The target is a DUF4258 domain-containing protein from Archaea.

Target sequence: MEIVESFHWQKKKKYRKNIEEYMIEHAIINSEHKKDLHHKNAVNATAKIPQTGKTLKVVFRKIGEQKIKLITAFYID

Starting antibody Fv, each chain numbered sequentially: VH: EVQLQQSGAELVRPGASVKLSCTASGFTITGQNMHWVKQRPEQGLEWIGRINLLYDFLEYDPSFQGKATITADTSSNTAYLELSSLTSEDTAVYYCTRMIYFDDIYKVYWGQGTSVTVSS VL: DIQMTQSPASLSASVGETVTITCRASGNVYFFLAWYQQKQGKSPQLLVYNAFSLADGVPSRFSGSGSGTQYSLKINSLQPEDFGSYYCQHVSLSGPVTFGGGTKLEVK

The two are predicted to dock like this:
Amino acid sequence: MEIVESFHWQKKKKYRKNIEEYMIEHAIINSEHKKDLHHKNAVNATAKIPQTGKTLKVVFRKIGEQKIKLITAFYID
Amino acid sequence: EVQLQQSGAELVRPGASVKLSCTASGFTITGQNMHWVKQRPEQGLEWIGRINLLYDFLEYDPSFQGKATITADTSSNTAYLELSSLTSEDTAVYYCTRMIYFDDIYKVYWGQGTSVTVSS
Amino acid sequence: DIQMTQSPASLSASVGETVTITCRASGNVYFFLAWYQQKQGKSPQLLVYNAFSLADGVPSRFSGSGSGTQYSLKINSLQPEDFGSYYCQHVSLSGPVTFGGGTKLEVK
């Protein structure tokens, strides 16, 4: 599966260095997907990250076969 | 209640193909990662692959490429495992399983298993 | 792809003993490791996830530990119902899900 970063996420990730790519991948692949209420045509996934003890939320959308666009990621607690 | 009901035991000849089914209740398989796992007699668990129909995600363990074909049908809420060119090494119990995180809680649901016996 | 090496392959113990089963990964699994119990003739059941977290209904005599590439399952004060097979599993990343080779825990 290919993950394409949004321009928004490219700017935000500079300030969120405690969010690593493997955490984002884990949430997308292994967690329940829910309709995102704040981003049009997007879904989110949440996962507890054992390394930080915090819950990560990842917002993304399907843009093709086995291809997603990563909109943003942040800890919700 | 989440349940995974698998098809009945199969007795098949070498060289044939078999298609196993796993029908879900209590949830819709669309957007779910549905996995298949093989267990040969007195042996460990071998992951075969997974399917998620929402974004066309289909992945196999390399050792099952060309042996296994995983499909799903949203209208019947059923996942399938097809095994081709059967040999004695394919004699096993085959499980379907739903492995998923609900926020901070990991849940794994197993079907009851389908026994496949390949004999001449 | 990450491979899981589980030890021991078999273990004999008596009721009331404490046992430890070890799983080593070929690369960092970032605590995304699960443990399963399988009784003969039954489907596997989740015991531990995220290396340390007990699944619902699992007795507190079970505990997980580890970091990096090495993880363990400890069973304190074995009960008769604890005999069976145990498997570790890595679930953390894209790519194949891999199981350890298993540990058969038998009554001495």

Every structure and outcome here is a computed prediction, untested by experiment.

## Mutant 1

Q: Heavy-chain Asp103 in CDR-H3 makes a salt bridge with target Lys34 and a hydrogen bond to target Thr46. Does predicted binding get worse or better with D103G?

A: Most likely neither. Glycine gives up both but bonds backbone to backbone with target Lys48, which may compensate. The starting design remains the current lead.

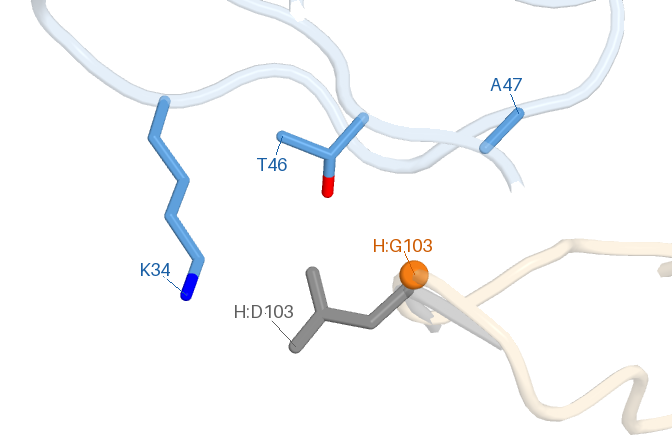
Heavy-chain D103G near target Lys34, Thr46 and Ala47, with the old side chain gray, the new one orange and target residues blue. Only one of the repeated predictions is pictured each time, with dashes for its possible hydrogen bonds; the discussion ignores those that don't recur across predictions.

## Mutant 2

Q: The backbone of heavy-chain Leu54 in CDR-H2 hydrogen-bonds to target Lys62. Does L54E show enhanced predicted affinity?

A: No, comparable, and it is not kept. Glutamate retains that bond, which needs no particular side chain, and adds nothing.

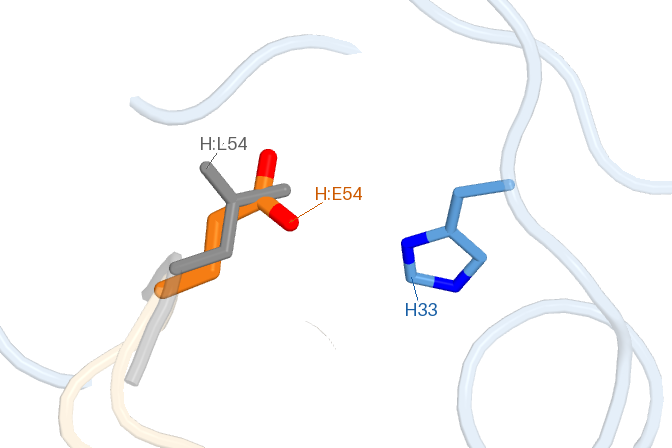
Heavy-chain L54E beside target His33.

## Mutant 3

Q: Heavy-chain Asp56 forms a salt bridge with target Lys62, rests against target Glu65 and bonds through its backbone to target Gln66. Is predicted binding gained or reduced with D56A?

A: Gained, and this becomes the current lead. Alanine loses the salt bridge but keeps the rest. Removing a negative charge beside target Glu65 may be worth more than the ion pair.

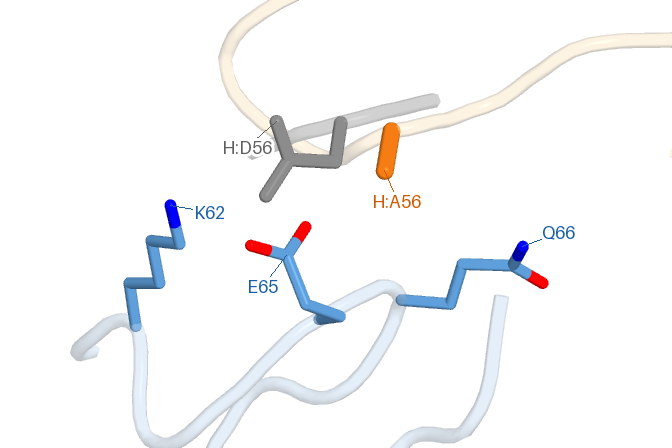
Heavy-chain D56A with target Lys62, Glu65 and Gln66.

## Mutant 4

Q: Take heavy-chain N33T, Y55F and F102L with light-chain S94R. Asn33 bonds to the backbone of target Ile29, which Ser94 grazes, and Phe102 meets target Glu32. Tyr55 contacts target Met1, His33, Lys62 and Ile68, with hydrogen bonds to His33 and the Gln66 backbone. Is this mutant predicted to bind less well than the current lead?

A: Yes, less well, so it is dropped. Arg94 gains a salt bridge with target Glu25, and Leu102 keeps its contact, but Thr33 and Phe55 lose their hydrogen bonds. Those losses may matter, though no swap is isolated.

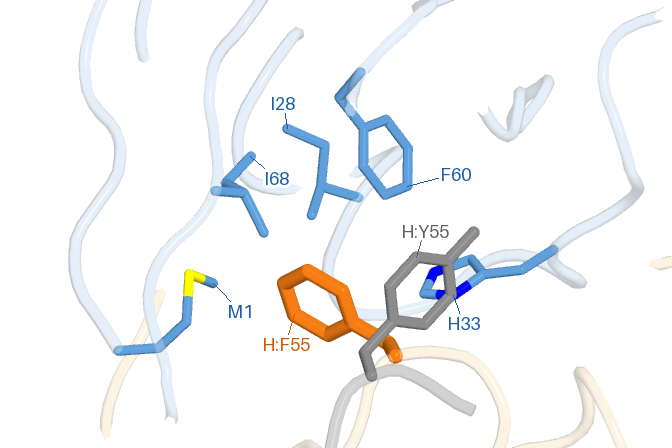
Heavy-chain Y55F near target Met1, His33, Phe60 and Ile68, with the old binder laid onto the new pose.

## Mutant 5

Q: Now combine heavy-chain N52H, Y55L and D103G with light-chain F31G. Asn52 has no steady contact, Tyr55 sits against target Met1, His33, Lys62 and Ile68, Asp103 pairs with target Lys34, and Phe31 covers target Pro50 and Gln51. Should these swaps let the binder engage more strongly?

A: Yes, more strongly in the model, and all four enter the current lead. Leu55 nestles against target Met1, Ile28 and His33, while His52 and both glycines make only slight contact. Heavy-chain Arg50 gains a hydrogen bond to target Asn30, and heavy-chain Phe57 reaches target Ile29. CDR-H2 may fit the target helix better, so the hydrogen bonds of Tyr55 seem dispensable.

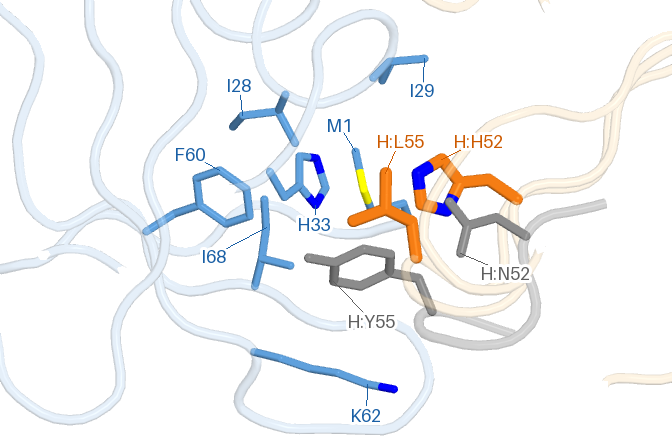
Heavy-chain Y55L and N52H with target Met1, Ile28, Ile29 and His33.

## Mutant 6

Q: In the heavy chain, Asn33 and Arg50 bond to target Ile29 and Asn30, Leu55 touches target Met1, Ile28 and His33, and Tyr101 lies along target His26, Asn30 and Ser31. Does predicted binding get worse or better with N33H, R50S, L55M and Y101A?

A: Worse, most likely, and the current lead stands. The bonds from positions 33 and 50 vanish, and Met55 shifts toward target Ile68. Ala101 keeps its backbone bonds but leaves target His26. A looser hold on the helix is a plausible cause.

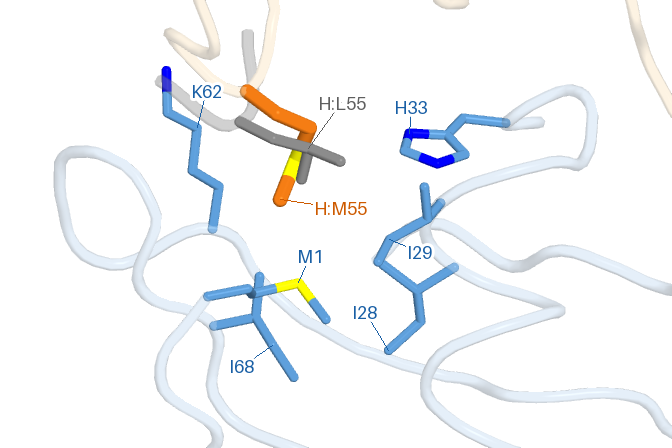
Heavy-chain L55M near target Met1, Ile28, His33 and Ile68.

## Mutant 7

Q: Heavy-chain Ile100 touches target Glu32. In the light chain, Tyr30 meets target Tyr22 and Gln51, Phe32 spans target Tyr22, His26 and Pro50, and Asn50 also touches Pro50. Does heavy-chain I100L with light-chain Y30W, F32I and N50E enhance predicted affinity?

A: No, it is greatly diminished, and the swaps are discarded. Leu100, Trp30 and Glu50 preserve the old contacts, but Ile32 reaches only target His26, and heavy-chain Arg50 loses its bond to target Asn30. The missing ring at light-chain 32 is a suspect, though unproven.

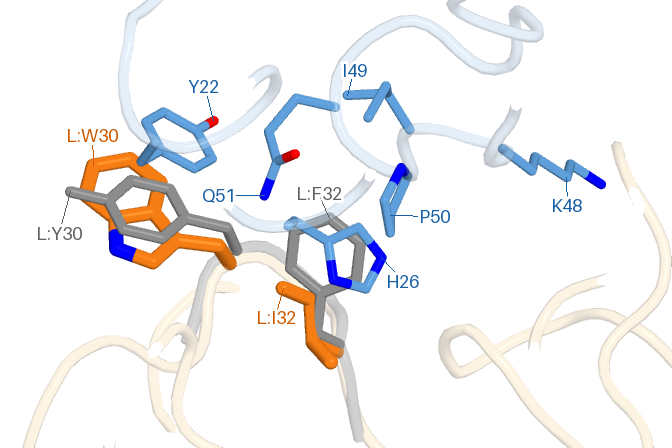
Light-chain F32I and Y30W with target Tyr22, His26, Pro50 and Gln51.

## Mutant 8

Q: Heavy-chain Phe102 rests against target Glu32. Is predicted binding gained or reduced with F102L alone?

A: Neither, so the current lead stays. Leucine makes the same contact, suggesting that a ring is unnecessary here.

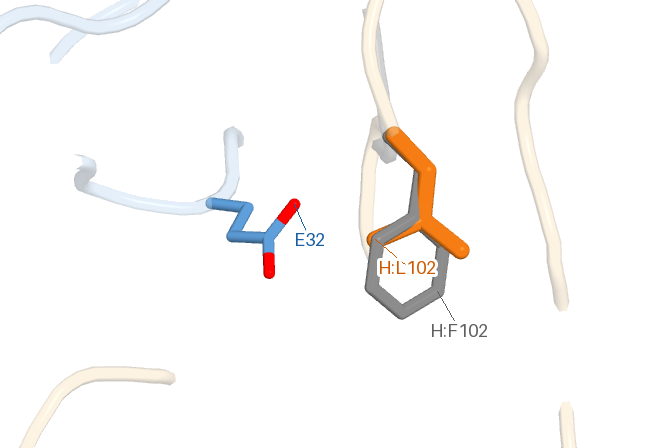
Heavy-chain F102L beside target Glu32.

## Mutant 9

Q: Light-chain Phe32 in CDR-L1 lies against target Tyr22, His26 and Pro50. Is F32W expected to bind less well?

A: No, just as well, though it is not adopted. Tryptophan keeps those partners, reaches target Met23 and Ile49, and hydrogen-bonds to target His26 and the Lys48 backbone. The contacts do not explain why this brings no gain.

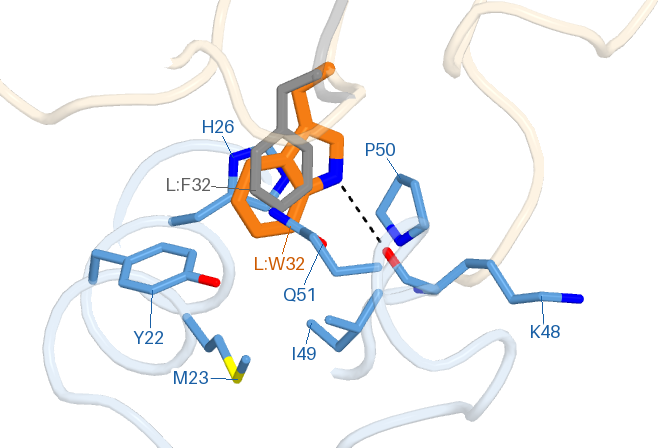
Light-chain F32W among target Tyr22, Met23, His26, Lys48, Ile49 and Pro50.

## Mutant 10

Q: Heavy-chain His52 grazes target Ile29 and His33, heavy-chain Gly103 and Asp104 skim the target around Lys48, and light-chain Phe32 spans target Tyr22, His26 and Pro50. Should heavy-chain H52A, G103F and D104T with light-chain F32V engage more strongly?

A: No, far less strongly in the model, and none is kept. Phe103 gains target Thr46 and Thr104 changes little, but Ala52 loses touch, Val32 leaves target Tyr22, and heavy-chain Leu55 slips off target Met1 and Ile28. Again a large drop accompanies a smaller, branched residue at light-chain 32, although other swaps may contribute.

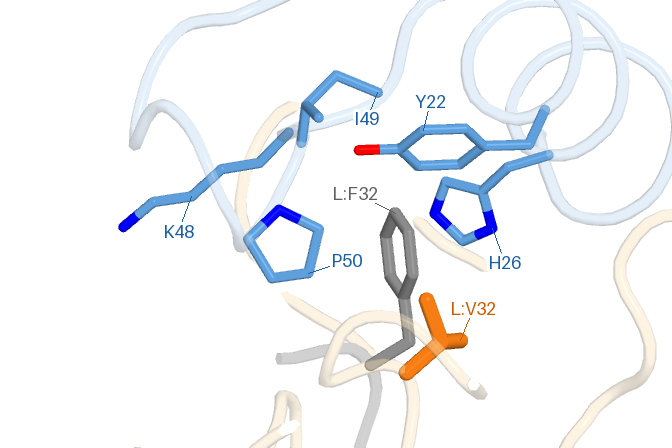
Light-chain F32V with target Tyr22, His26 and Pro50.

## Mutant 11

Q: Heavy-chain Phe102 touches target Glu32, and light-chain Tyr30 touches target Tyr22 and Gln51. Does predicted binding get worse or better with F102L and Y30I?

A: Most likely neither, and the current lead stands. Leu102 keeps its contact, while Ile30 stays on target Tyr22 and bonds through its backbone to target Gln51. Neither ring seems essential.

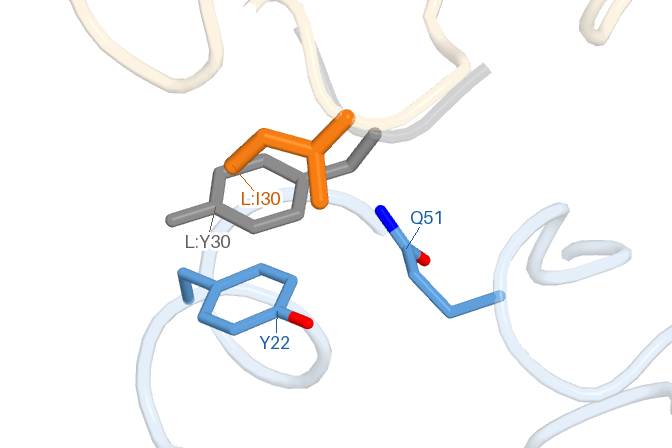
Light-chain Y30I with target Tyr22 and Gln51.

## Mutant 12

Q: Heavy-chain Gly103 and Asp104 only brush the target's strands at Thr46, Ala47, Lys48 and Thr55. Do G103E and D104E enhance predicted affinity?

A: No, it is comparable, and they are left behind. Glu103 forms a salt bridge with target Lys34, and Glu104 hydrogen-bonds to target Thr55. These bonds may only repay the cost of taking charged groups out of water.

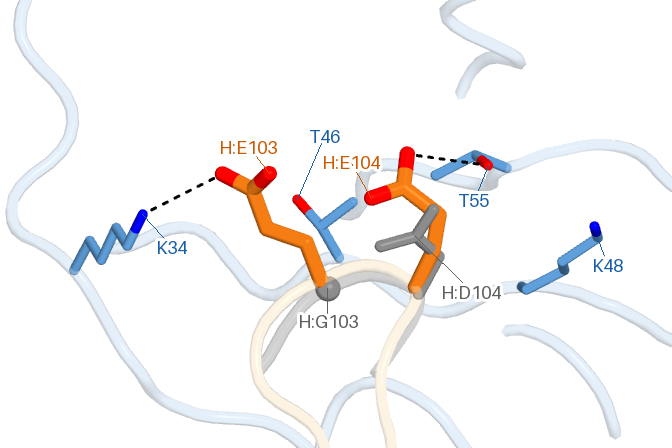
Heavy-chain G103E and D104E with target Lys34, Thr46, Lys48 and Thr55.

## Mutant 13

Q: Heavy-chain Leu54 bonds to target Lys62, and heavy-chain Asp104 grazes target Lys48 and Thr55. Light-chain Tyr30 meets target Tyr22 and Gln51, and light-chain Gly31 brushes target Pro50. Is predicted binding gained or reduced with L54F, D104S, Y30Q and G31A?

A: Neither, and nothing is carried forward. Phe54 adds contact with target His33, Gln30 hydrogen-bonds to target Tyr22, and Ser104 and Ala31 settle against target Lys48 and Pro50. These additions may be too modest to matter, or may mask offsetting costs.

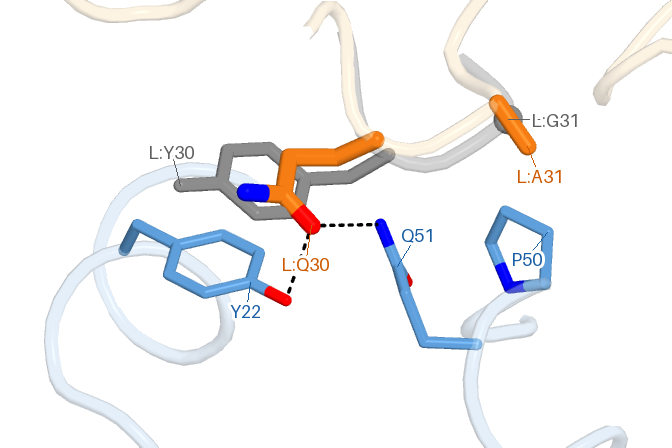
Light-chain Y30Q and G31A with target Tyr22, Pro50 and Gln51.

## Mutant 14

Q: Heavy-chain Asn33, Arg50 and Ala56 contact target Ile29, Asn30 and Gln66 respectively, and light-chain Tyr30 meets target Tyr22 and Gln51. Is a mutant with N33G, R50H, A56P and Y30L expected to bind less well?

A: Yes, less well, so it is set aside. Leu30 keeps both partners, but Gly33 and His50 lose their hydrogen bonds, Pro56 makes only faint contact, and heavy-chain Leu55 leaves target Met1 and Ile28. New bonds form around target Ser31 to His33, apparently without replacing the hold on the helix.

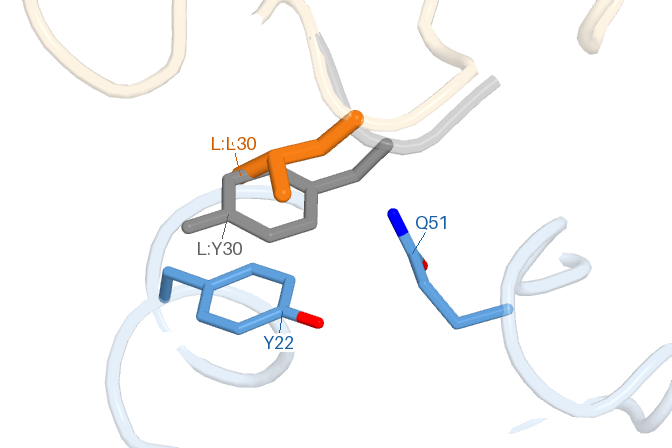
Light-chain Y30L with target Tyr22 and Gln51.

## Mutant 15

Q: Heavy-chain Leu54 offers only its backbone bond to target Lys62, and light-chain Leu93 in CDR-L3 touches target Tyr22. Should L54W and L93P let the binder engage more strongly?

A: Yes, more strongly by prediction, and both join the current lead. Trp54 keeps the bond and spreads over target His33, Val43, Phe60, Lys62 and Ile68, while Pro93 meets target Tyr22, Glu25 and His26. Tryptophan may cover a largely hydrophobic patch that leucine, glutamate and phenylalanine could not fill, but the two swaps share the credit.

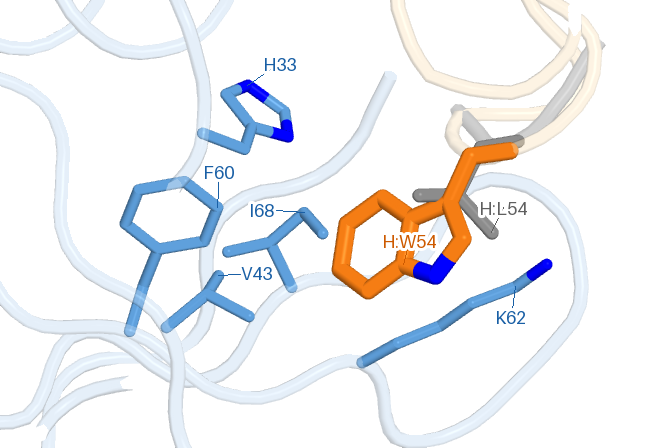
Heavy-chain L54W with target His33, Val43, Phe60, Lys62 and Ile68.

## Mutant 16

Q: Heavy-chain Gly31 grazes target His33, and heavy-chain Tyr101 lies along target His26, Asn30 and Ser31. Light-chain Tyr30 and Pro93 both meet target Tyr22. Does predicted binding get worse or better with G31S, Y101Q, Y30Q and P93Q?

A: Most likely neither, and the current lead stays. Heavy-chain Ser31 makes no steady contact, and both light-chain glutamines keep the old partners. Gln101 trades target His26 for Ala47 but retains backbone bonds to target Asn30 and Glu32, which may matter more than the ring.

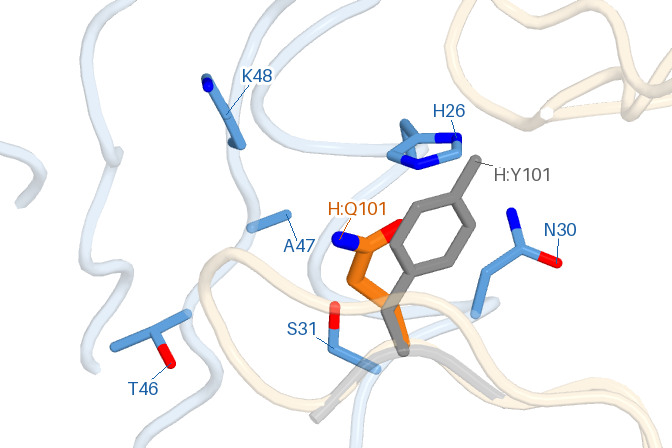
Heavy-chain Y101Q with target His26, Asn30, Ser31 and Ala47.

## Mutant 17

Q: The backbone of light-chain Val91 hydrogen-bonds to target Asn30. Does V91S show enhanced predicted affinity?

A: No, comparable, and it is not kept. Serine loses the bond and only brushes target His26 and Asn30, so that bond appears expendable.

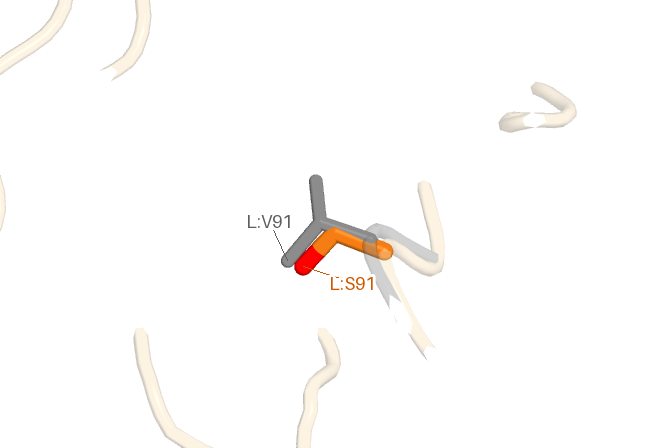
Light-chain V91S, with no target residue close enough to be drawn.

## What the predictions favor

Mutant 15 is the best design overall, predicted to bind far better than the start and with a confidently modelled interface. It carries heavy-chain N52H, L54W, Y55L, D56A and D103G, and light-chain F31G and L93P.

Final sequence: VH: EVQLQQSGAELVRPGASVKLSCTASGFTITGQNMHWVKQRPEQGLEWIGRIHLWLAFLEYDPSFQGKATITADTSSNTAYLELSSLTSEDTAVYYCTRMIYFGDIYKVYWGQGTSVTVSS VL: DIQMTQSPASLSASVGETVTITCRASGNVYGFLAWYQQKQGKSPQLLVYNAFSLADGVPSRFSGSGSGTQYSLKINSLQPEDFGSYYCQHVSPSGPVTFGGGTKLEVK

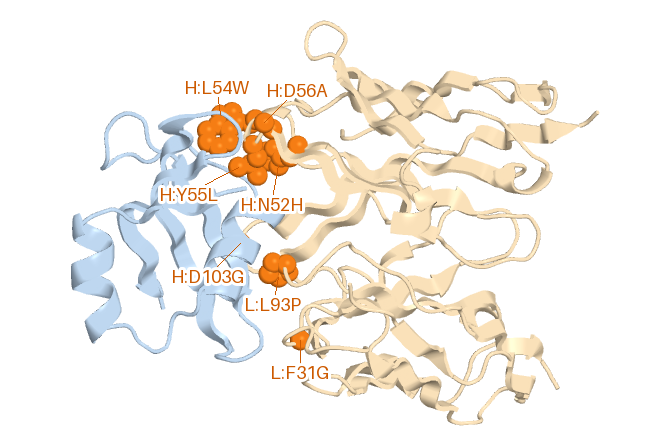
The final complex, with the target pale blue, the binder pale orange and side chains that differ from the start as orange spheres.

The predictions favor hydrophobic coverage from CDR-H2: tryptophan at heavy-chain 54 over target Val43, Phe60 and Ile68, and leucine at 55 against target Met1 and Ile28. Beside target Glu65, heavy-chain 56 does better as alanine than as aspartate.

The target helix appears to want hydrogen bonds from heavy-chain Asn33 and Arg50, and an aromatic ring at light-chain 32 spanning target Tyr22, His26 and Pro50. That evidence comes largely from combined swaps. Heavy-chain 101 supplies backbone bonds, and proline or glutamine at light-chain 93 can lie along the helix. Light-chain 30 and heavy-chain 102 to 104 tolerate varied side chains.

The predictions argue against replacing heavy-chain Asn33 or Arg50, and against small branched residues at light-chain 32. They give little reason to chase salt bridges with target Lys34 or Lys62.